Client: Which surface of the target does this nanobody cover? The target is a ribosomal L7Ae/L30e/S12e/Gadd45 family protein from Candidatus Parvarchaeota.

Target sequence: MEEKAKERLTEKIKKNEVVIGLNETVKAAKAGKIDTVVYANNLTDEIIRKLSALPVDKVEYEKDSEALSILCGKSFKVAVVGFKK

Starting nanobody: DVQLVESGGGLVQPGGSLRLSCAASGRLSSFWVTGWFRQAPGKEREFVVAIWNDGSTDDAVSLEGRFTISRDNAKNTVYLQINSLRPEDTAVYYCASTSRRRVINLGNVNEFSYWGQGTLVTVSS

Computed backbone of the complex, before any changes:
């Protein structure tokens, strides 16, 4: 459910159990340090392709990257968040 | 309408190399992504490597770069080069493609619309 995905994201952020940003998330995924990627609903095809090869679960956030940045408490747009194992 | 036919499989020695071919009946340039999967006995079909319409490639992280995909549009064929063959590479290798633009998981077989019948690669021990 989308509501439960948002609850997981909020809980993970509160516990500091996230990796924030595309490059950091891809790096962490390749290192085996994350199990899930949450991505904004407005990503370009190029960003989607970068995520597509990662051997992790992918969950679409219901809102865009601006909304995701607000949820993460960041002043920059957040396209991708990784959940630490 | 679209057919994919793999060839080039066979019995090979450990440490050897093999090149597989995937001949397409439709134009390769019309596909968003074309890739190779493999299925070892008793296991699920797994992603190996893919080539996107712009020529860029992505491979499975776990395979350590031993698998290289290439494309020859004039021959309407995609190739898989397998180097440093190991017994665990024994599998049926499948070519797959799709024209869908939103492919979020290359490891998900349901992302791909067209599949070949497969070609068997056996690596002796």
């Amino acid at each position: 459910m989308e509501e439960k995905a948002k609850e997981r994201l909020t809980e993970k952020i509160k516990k500091n159990e996230v990796v924030i940003g595309l490059n950091e998330t891809v790096k962490a995924a390749k290192a085996g340090k994350i199990d899930t990627v949450v991505y904004a609903n407005n990503l370009t095809d190029e960003i989607i392709r970068k995520l597509s090869a990662l051997p992790v679960d992918k969950v679409e956030y219901e809102k865009d990257s601006e909304a995701l940045s607000i949820l993460c408490g960041k002043s920059f747009k957040v396209a991708v968040v990784g959940f630490k194992k | 309408d679209v057919q994919l036919v793999e060839s080039g499989g066979g019995l090979v020695q450990p440490g050897g190399s093999l090149r597989l071919s995937c001949a397409a009946s439709g134009r390769l340039s019309s596909f968003w992504v074309t890739g190779w999967f493999r299925q070892a006995p008793g296991k699920e079909r797994e992603f190996v490597v893919a080539i996107w319409n712009d020529g860029s490639t992505d491979d499975a992280v776990s395979l350590e770069g031993r698998f290289t995909i290439s494309r020859d549009n004039a021959k309407n064929t995609v190739y898989l080069q397998i180097n440093s063959l190991r017994p665990e590479d024994t599998a049926v290798y499948y070519c797959a493609s799709t024209s869908r633009r939103r492919v979020i998981n290359l490891g998900n077989v349901n992302e791909f619309s067209y599949w070949g019948q497969g070609t068997l690669v056996t690596v002796s021990s």

Consultant: Mainly the helix from D45 to A53, plus nearby loop residues and the strand residues Y39 and K58. The nanobody's CDR2 loop gathers around target R49, while I104 in CDR3 rests against target Y39, I48, L51 and K58. Numbering runs sequentially along each chain, with no antibody scheme. All structures and binding effects here come from computation, not experiment.

Client: What does the first trial, S56Y, do?

Consultant: Binder S56, in CDR2, hydrogen-bonds to target R49. The mutation is predicted to leave binding about the same. Tyrosine lies against R49 instead, and binder W32 loses target D45, so the added packing may only offset the losses.

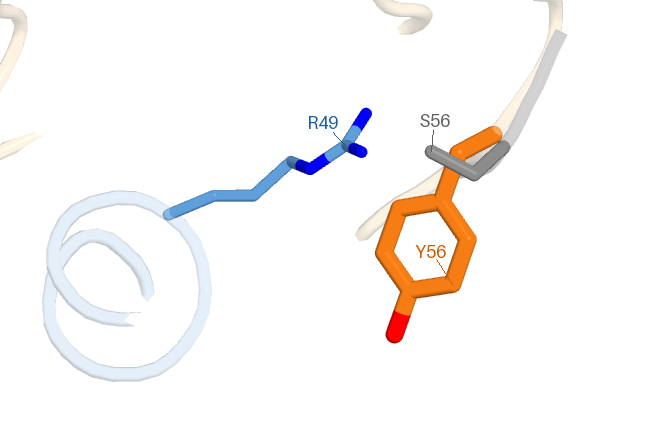
S56Y beside target R49, with the old side chain gray, the new one orange and target residues blue. The close-ups each come from a single predicted structure, whose polar contacts are dashed; the text counts only contacts that most of the models share.

Client: And L106H, in CDR3?

Consultant: Binder L106 sits against target S52 and A53, with a backbone-to-backbone hydrogen bond to S52. Histidine is expected neither to help nor to hurt. It only grazes those residues, and the pose shifts. CDR3 loses contacts while binder W32 and N53 reach target R49, which may compensate.

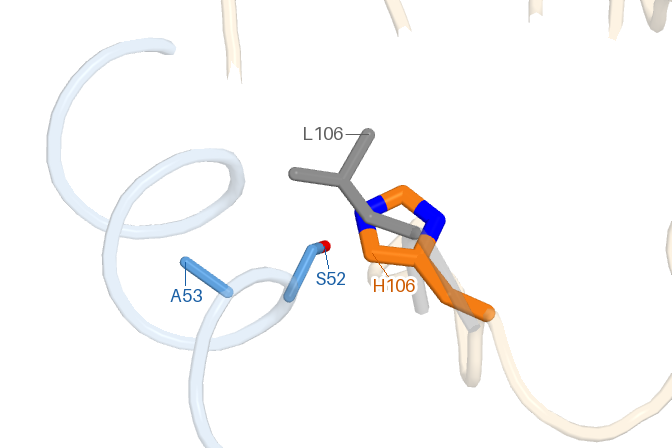
L106H with target S52 and A53.

Client: What about D54G together with L106D?

Consultant: Binder D54, in CDR2, forms a salt bridge with target R49, and L106 covers target S52 and A53. The pair is predicted to weaken binding greatly. No reliable pose emerges. Losing the bridge or placing a charge where leucine packs could each be costly, but the effects cannot be separated.

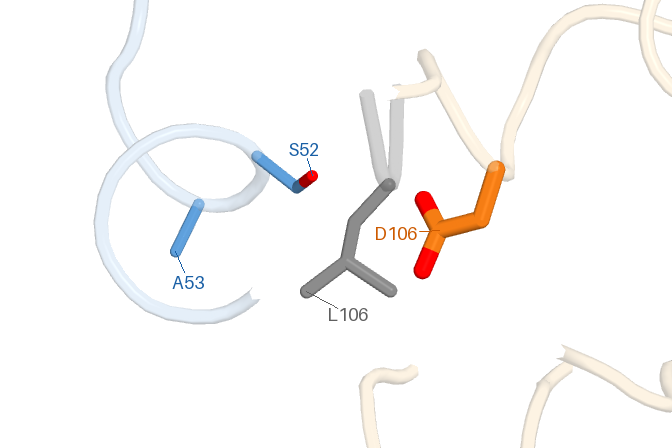
L106D with target S52 and A53.

Client: How does V103I fare?

Consultant: Binder V103, in CDR3, only brushes target I48 and S52. Expected affinity hardly changes. Isoleucine makes equally faint contact, so its extra carbon seems to add little. Binder R102 trades target E60 for D45 and the L43 backbone, while binder W32 and W52 lose some packing.

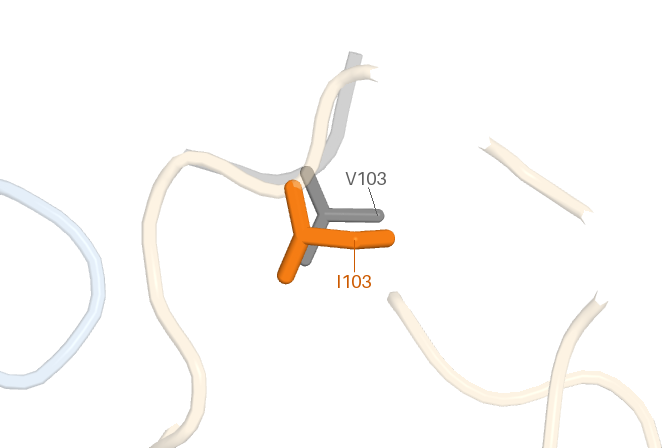
V103I, with no target residue near enough to draw.

Client: What happens with D58Y?

Consultant: Binder D58, in CDR2, rests on target A53. Tyrosine is expected to hurt. It keeps A53 and reaches target K30, but binder I104 loses target K58. That loss, or removing a negative charge near target R49, may outweigh the new packing.

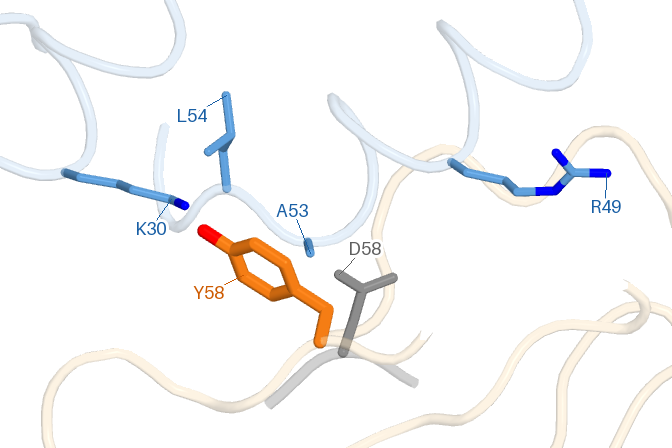
D58Y with target K30, R49, A53 and L54.

Client: And V103Y combined with L106M?

Consultant: Binder V103 lies at the edge of target I48 and S52, while L106 contacts target S52 and A53. This combination is expected to reduce affinity sharply. Its pose is too uncertain for contacts to explain why. Tyrosine may be too bulky here, though methionine could share the blame.

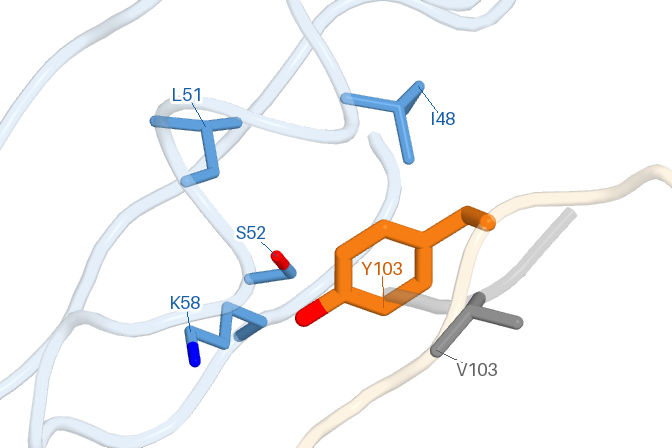
V103Y laid onto the earlier design's pose, with target I48, L51, S52 and K58.

Client: What do R102F and L106V do together?

Consultant: Binder R102, in CDR3, makes a salt bridge to target E60, and L106 sits on target S52 and A53. By the score, the variant is level with the start, which remains the best design so far. Phenylalanine meets target Y39 and I48, while valine keeps leucine's contacts, and the binder backbone gains hydrogen bonds to S52. These gains may balance losing the bridge and binder I104's contact with I48.

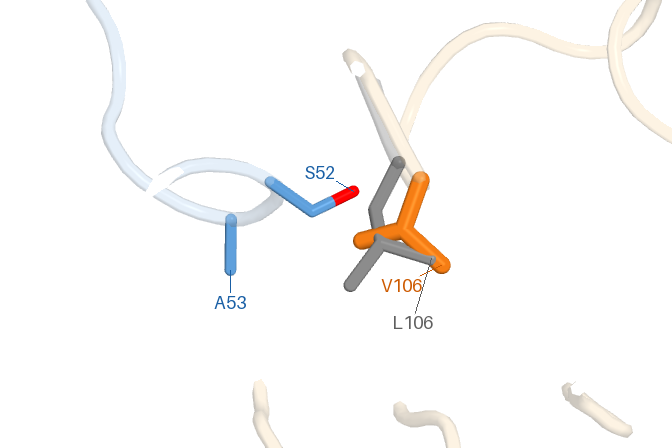
L106V with target S52 and A53.

Client: What about S56G?

Consultant: This removes the binder serine that hydrogen-bonds to target R49. It is predicted to strengthen binding, and is carried forward in the best design so far. Glycine scarcely meets R49, while binder R102 gains packing against target I48 and a hydrogen bond to the target L43 backbone. Glycine allows backbone angles that serine and tyrosine disfavor, which may let the nanobody settle better.

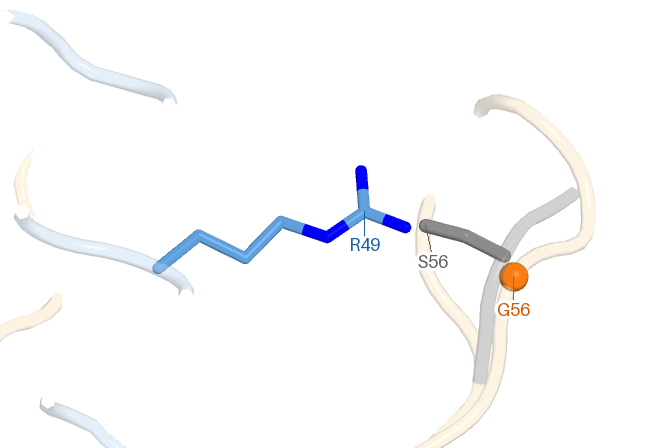
S56G with target R49.

Client: With S56G in place, what does W32F do?

Consultant: Binder W32, in CDR1, has no consistent target contact in this design. The variant is inferior by the score. Phenylalanine has none either, so the contacts do not explain the result.

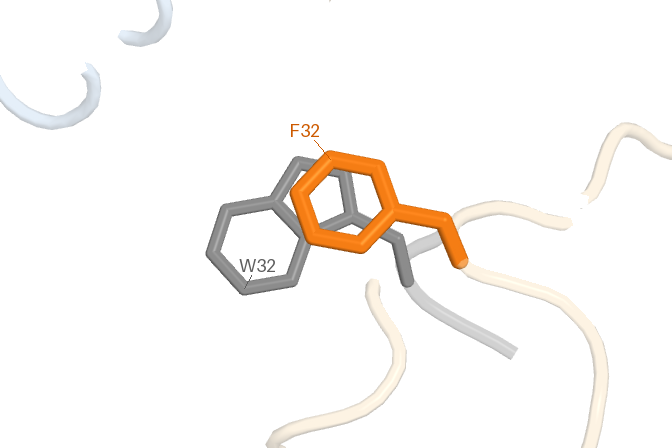
W32F, with no target residue near enough to draw.

Client: And L106I?

Consultant: Binder L106 still touches target S52 and A53 and bonds to the S52 backbone. Predicted binding is essentially unchanged. Isoleucine preserves those contacts, and the binder backbone at 103 and 106 gains hydrogen bonds to S52. The two similarly sized nonpolar side chains seem interchangeable here.

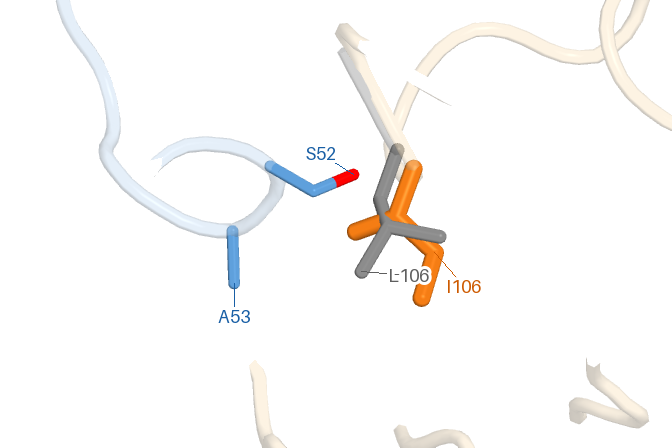
L106I with target S52 and A53.

Client: How about W52Y with N105Q?

Consultant: Binder W52, in CDR2, lies against target R49 and S52, while N105, in CDR3, skims target S52 and K58. Together the mutations are expected to reduce affinity. Tyrosine keeps R49 and hydrogen-bonds to S52, and glutamine hydrogen-bonds to target K58 and the V56 backbone. New polar bonds may not repay the cost of shedding water, or the larger tryptophan ring may be missed. Neither mutation is tested alone.

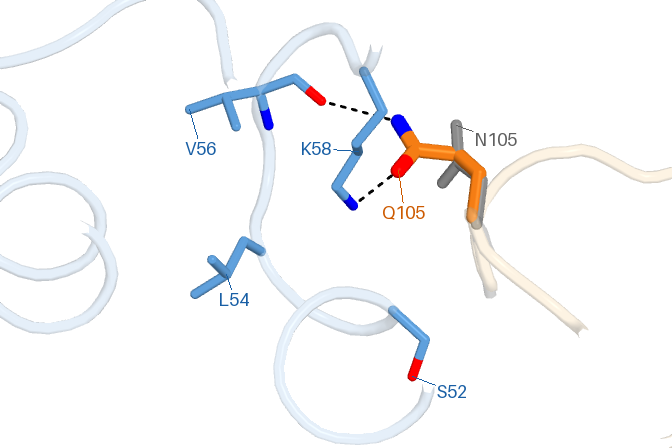
N105Q with target S52, L54, V56 and K58.

Client: What does L106R do?

Consultant: It replaces the binder leucine over target S52 and A53, and is predicted to weaken binding. Arginine retains those contacts, and binder R101 reaches target D45, but binder D58 loses A53. A long, charged side chain may disturb its neighbors on this small patch.

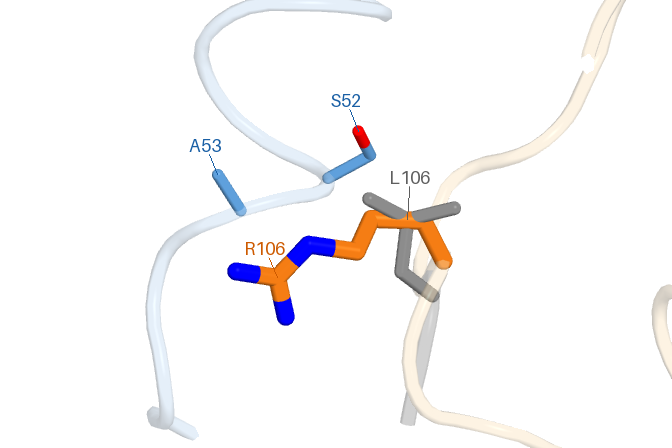
L106R with target S52 and A53.

Client: And D58E together with R102K?

Consultant: Binder D58 touches target A53. Binder R102 now bridges to target D45, bonds to the L43 backbone and leans on I48. The pair is expected to enhance affinity, and both join S56G in the best design so far. Glutamate keeps A53 and adds packing and a salt bridge with target R49, plausibly through its longer reach. Lysine only brushes target I48 and S52. The pose shifts: binder R101 takes over L43 and I48, binder W32 gains I48, and binder I104 leaves target Y39, I48 and L51. The new bridge may contribute, but neither mutation can be credited alone.

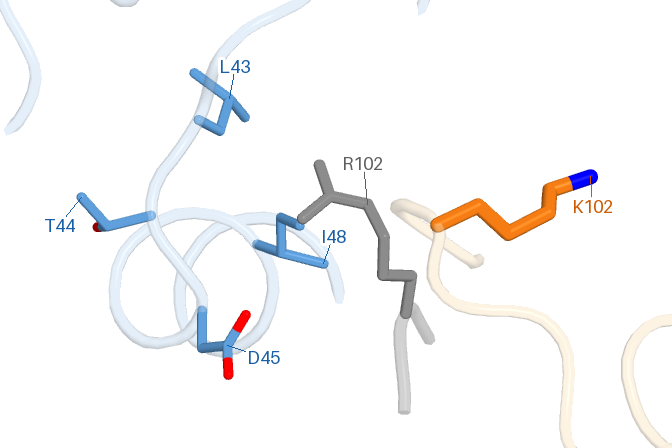
R102K with target L43, T44, D45 and I48.

Client: From there, what about N105R?

Consultant: Binder N105 makes only glancing contact with target S52 and K58. Arginine is expected to hurt badly. It forms a salt bridge with target D57, but binder E58 loses target R49, and binder I104 loses its backbone hydrogen bond to K58. Reaching D57 may pull the nanobody away from more valuable contacts.

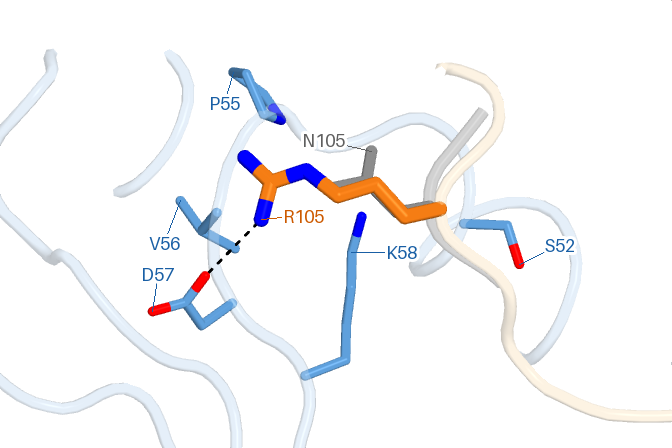
N105R with target S52, P55, V56, D57 and K58.

Client: How does L106F fare?

Consultant: Binder L106 packs against target S52 and A53 and bonds to the S52 backbone. The variant roughly ties with the best design so far by the score, and is not kept. Phenylalanine retains only the S52 packing. The binder also loses E58's bridge and I104's bond to target K58, but its W32 and N53 gain target R49, perhaps evening things out.

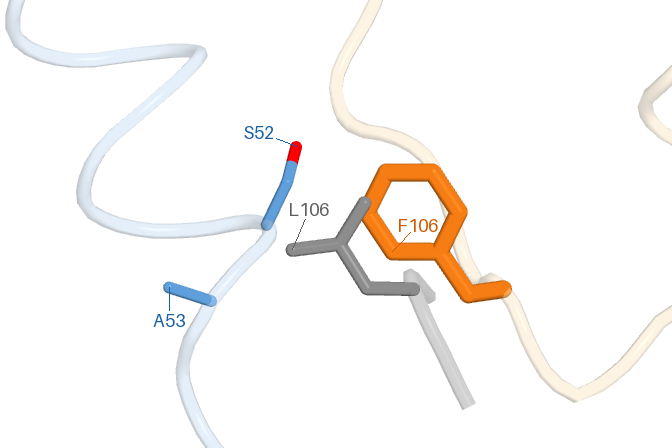
L106F with target S52 and A53.

Client: What does W32F do in this background?

Consultant: Binder W32 now rests against target D45 and I48. The variant is superior by the score and becomes the best design so far. Phenylalanine touches the same residues, so the smaller ring may simply fit the shifted pose better. The same mutation is expected to hurt before D58E and R102K are present, so its value appears to depend on its surroundings.

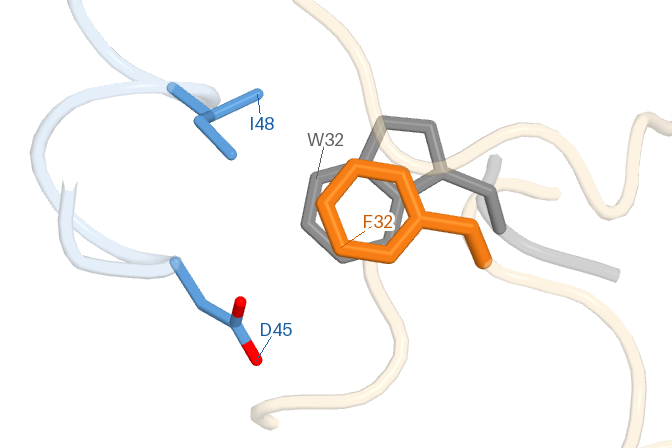
W32F with target D45 and I48.

Client: Which design is best overall?

Consultant: The one carrying W32F, S56G, D58E and R102K. It is far superior to the start by the score, and its interface is predicted with confidence.

Final nanobody: DVQLVESGGGLVQPGGSLRLSCAASGRLSSFFVTGWFRQAPGKEREFVVAIWNDGGTEDAVSLEGRFTISRDNAKNTVYLQINSLRPEDTAVYYCASTSRRKVINLGNVNEFSYWGQGTLVTVSS

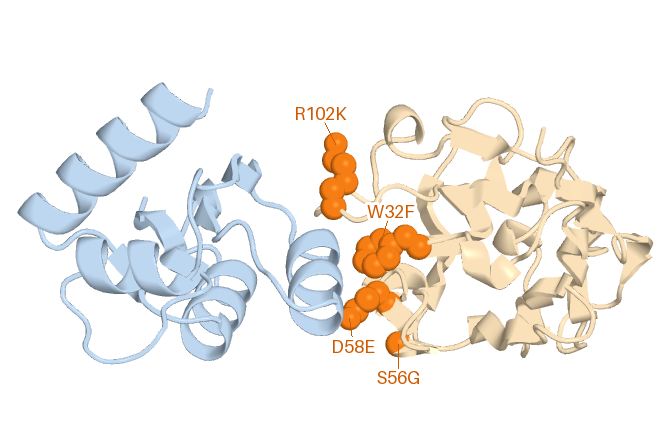
The whole final complex, with the target pale blue, the binder pale orange and side chains that differ from the start as orange spheres.

Client: So what does this target want from a binder?

Consultant: The predictions favor surrounding target R49 with a tryptophan at binder position 52 and acidic side chains at 54 and 58, with glycine nearby at 56. Target D45 and I48 take an aromatic ring at binder 32, preferably phenylalanine in the final pose, and an arginine at 101, which bridges to D45 and bonds to the target L43 backbone.

The patch of target Y39, I48, L51 and K58 takes a branched nonpolar side chain, supplied by binder I104 at the start and V103 at the end, when the I104 backbone bonds to target S52 and K58. Binder leucine 106 suits target S52 and A53, though isoleucine, histidine and phenylalanine are tolerated.

The predictions argue against arginine at binder 105 or 106 and tyrosine at 58. They also disfavor D54G with L106D, V103Y with L106M, and W52Y with N105Q, each judged only as a pair. Any new contact needs weighing against those it displaces, especially around target R49.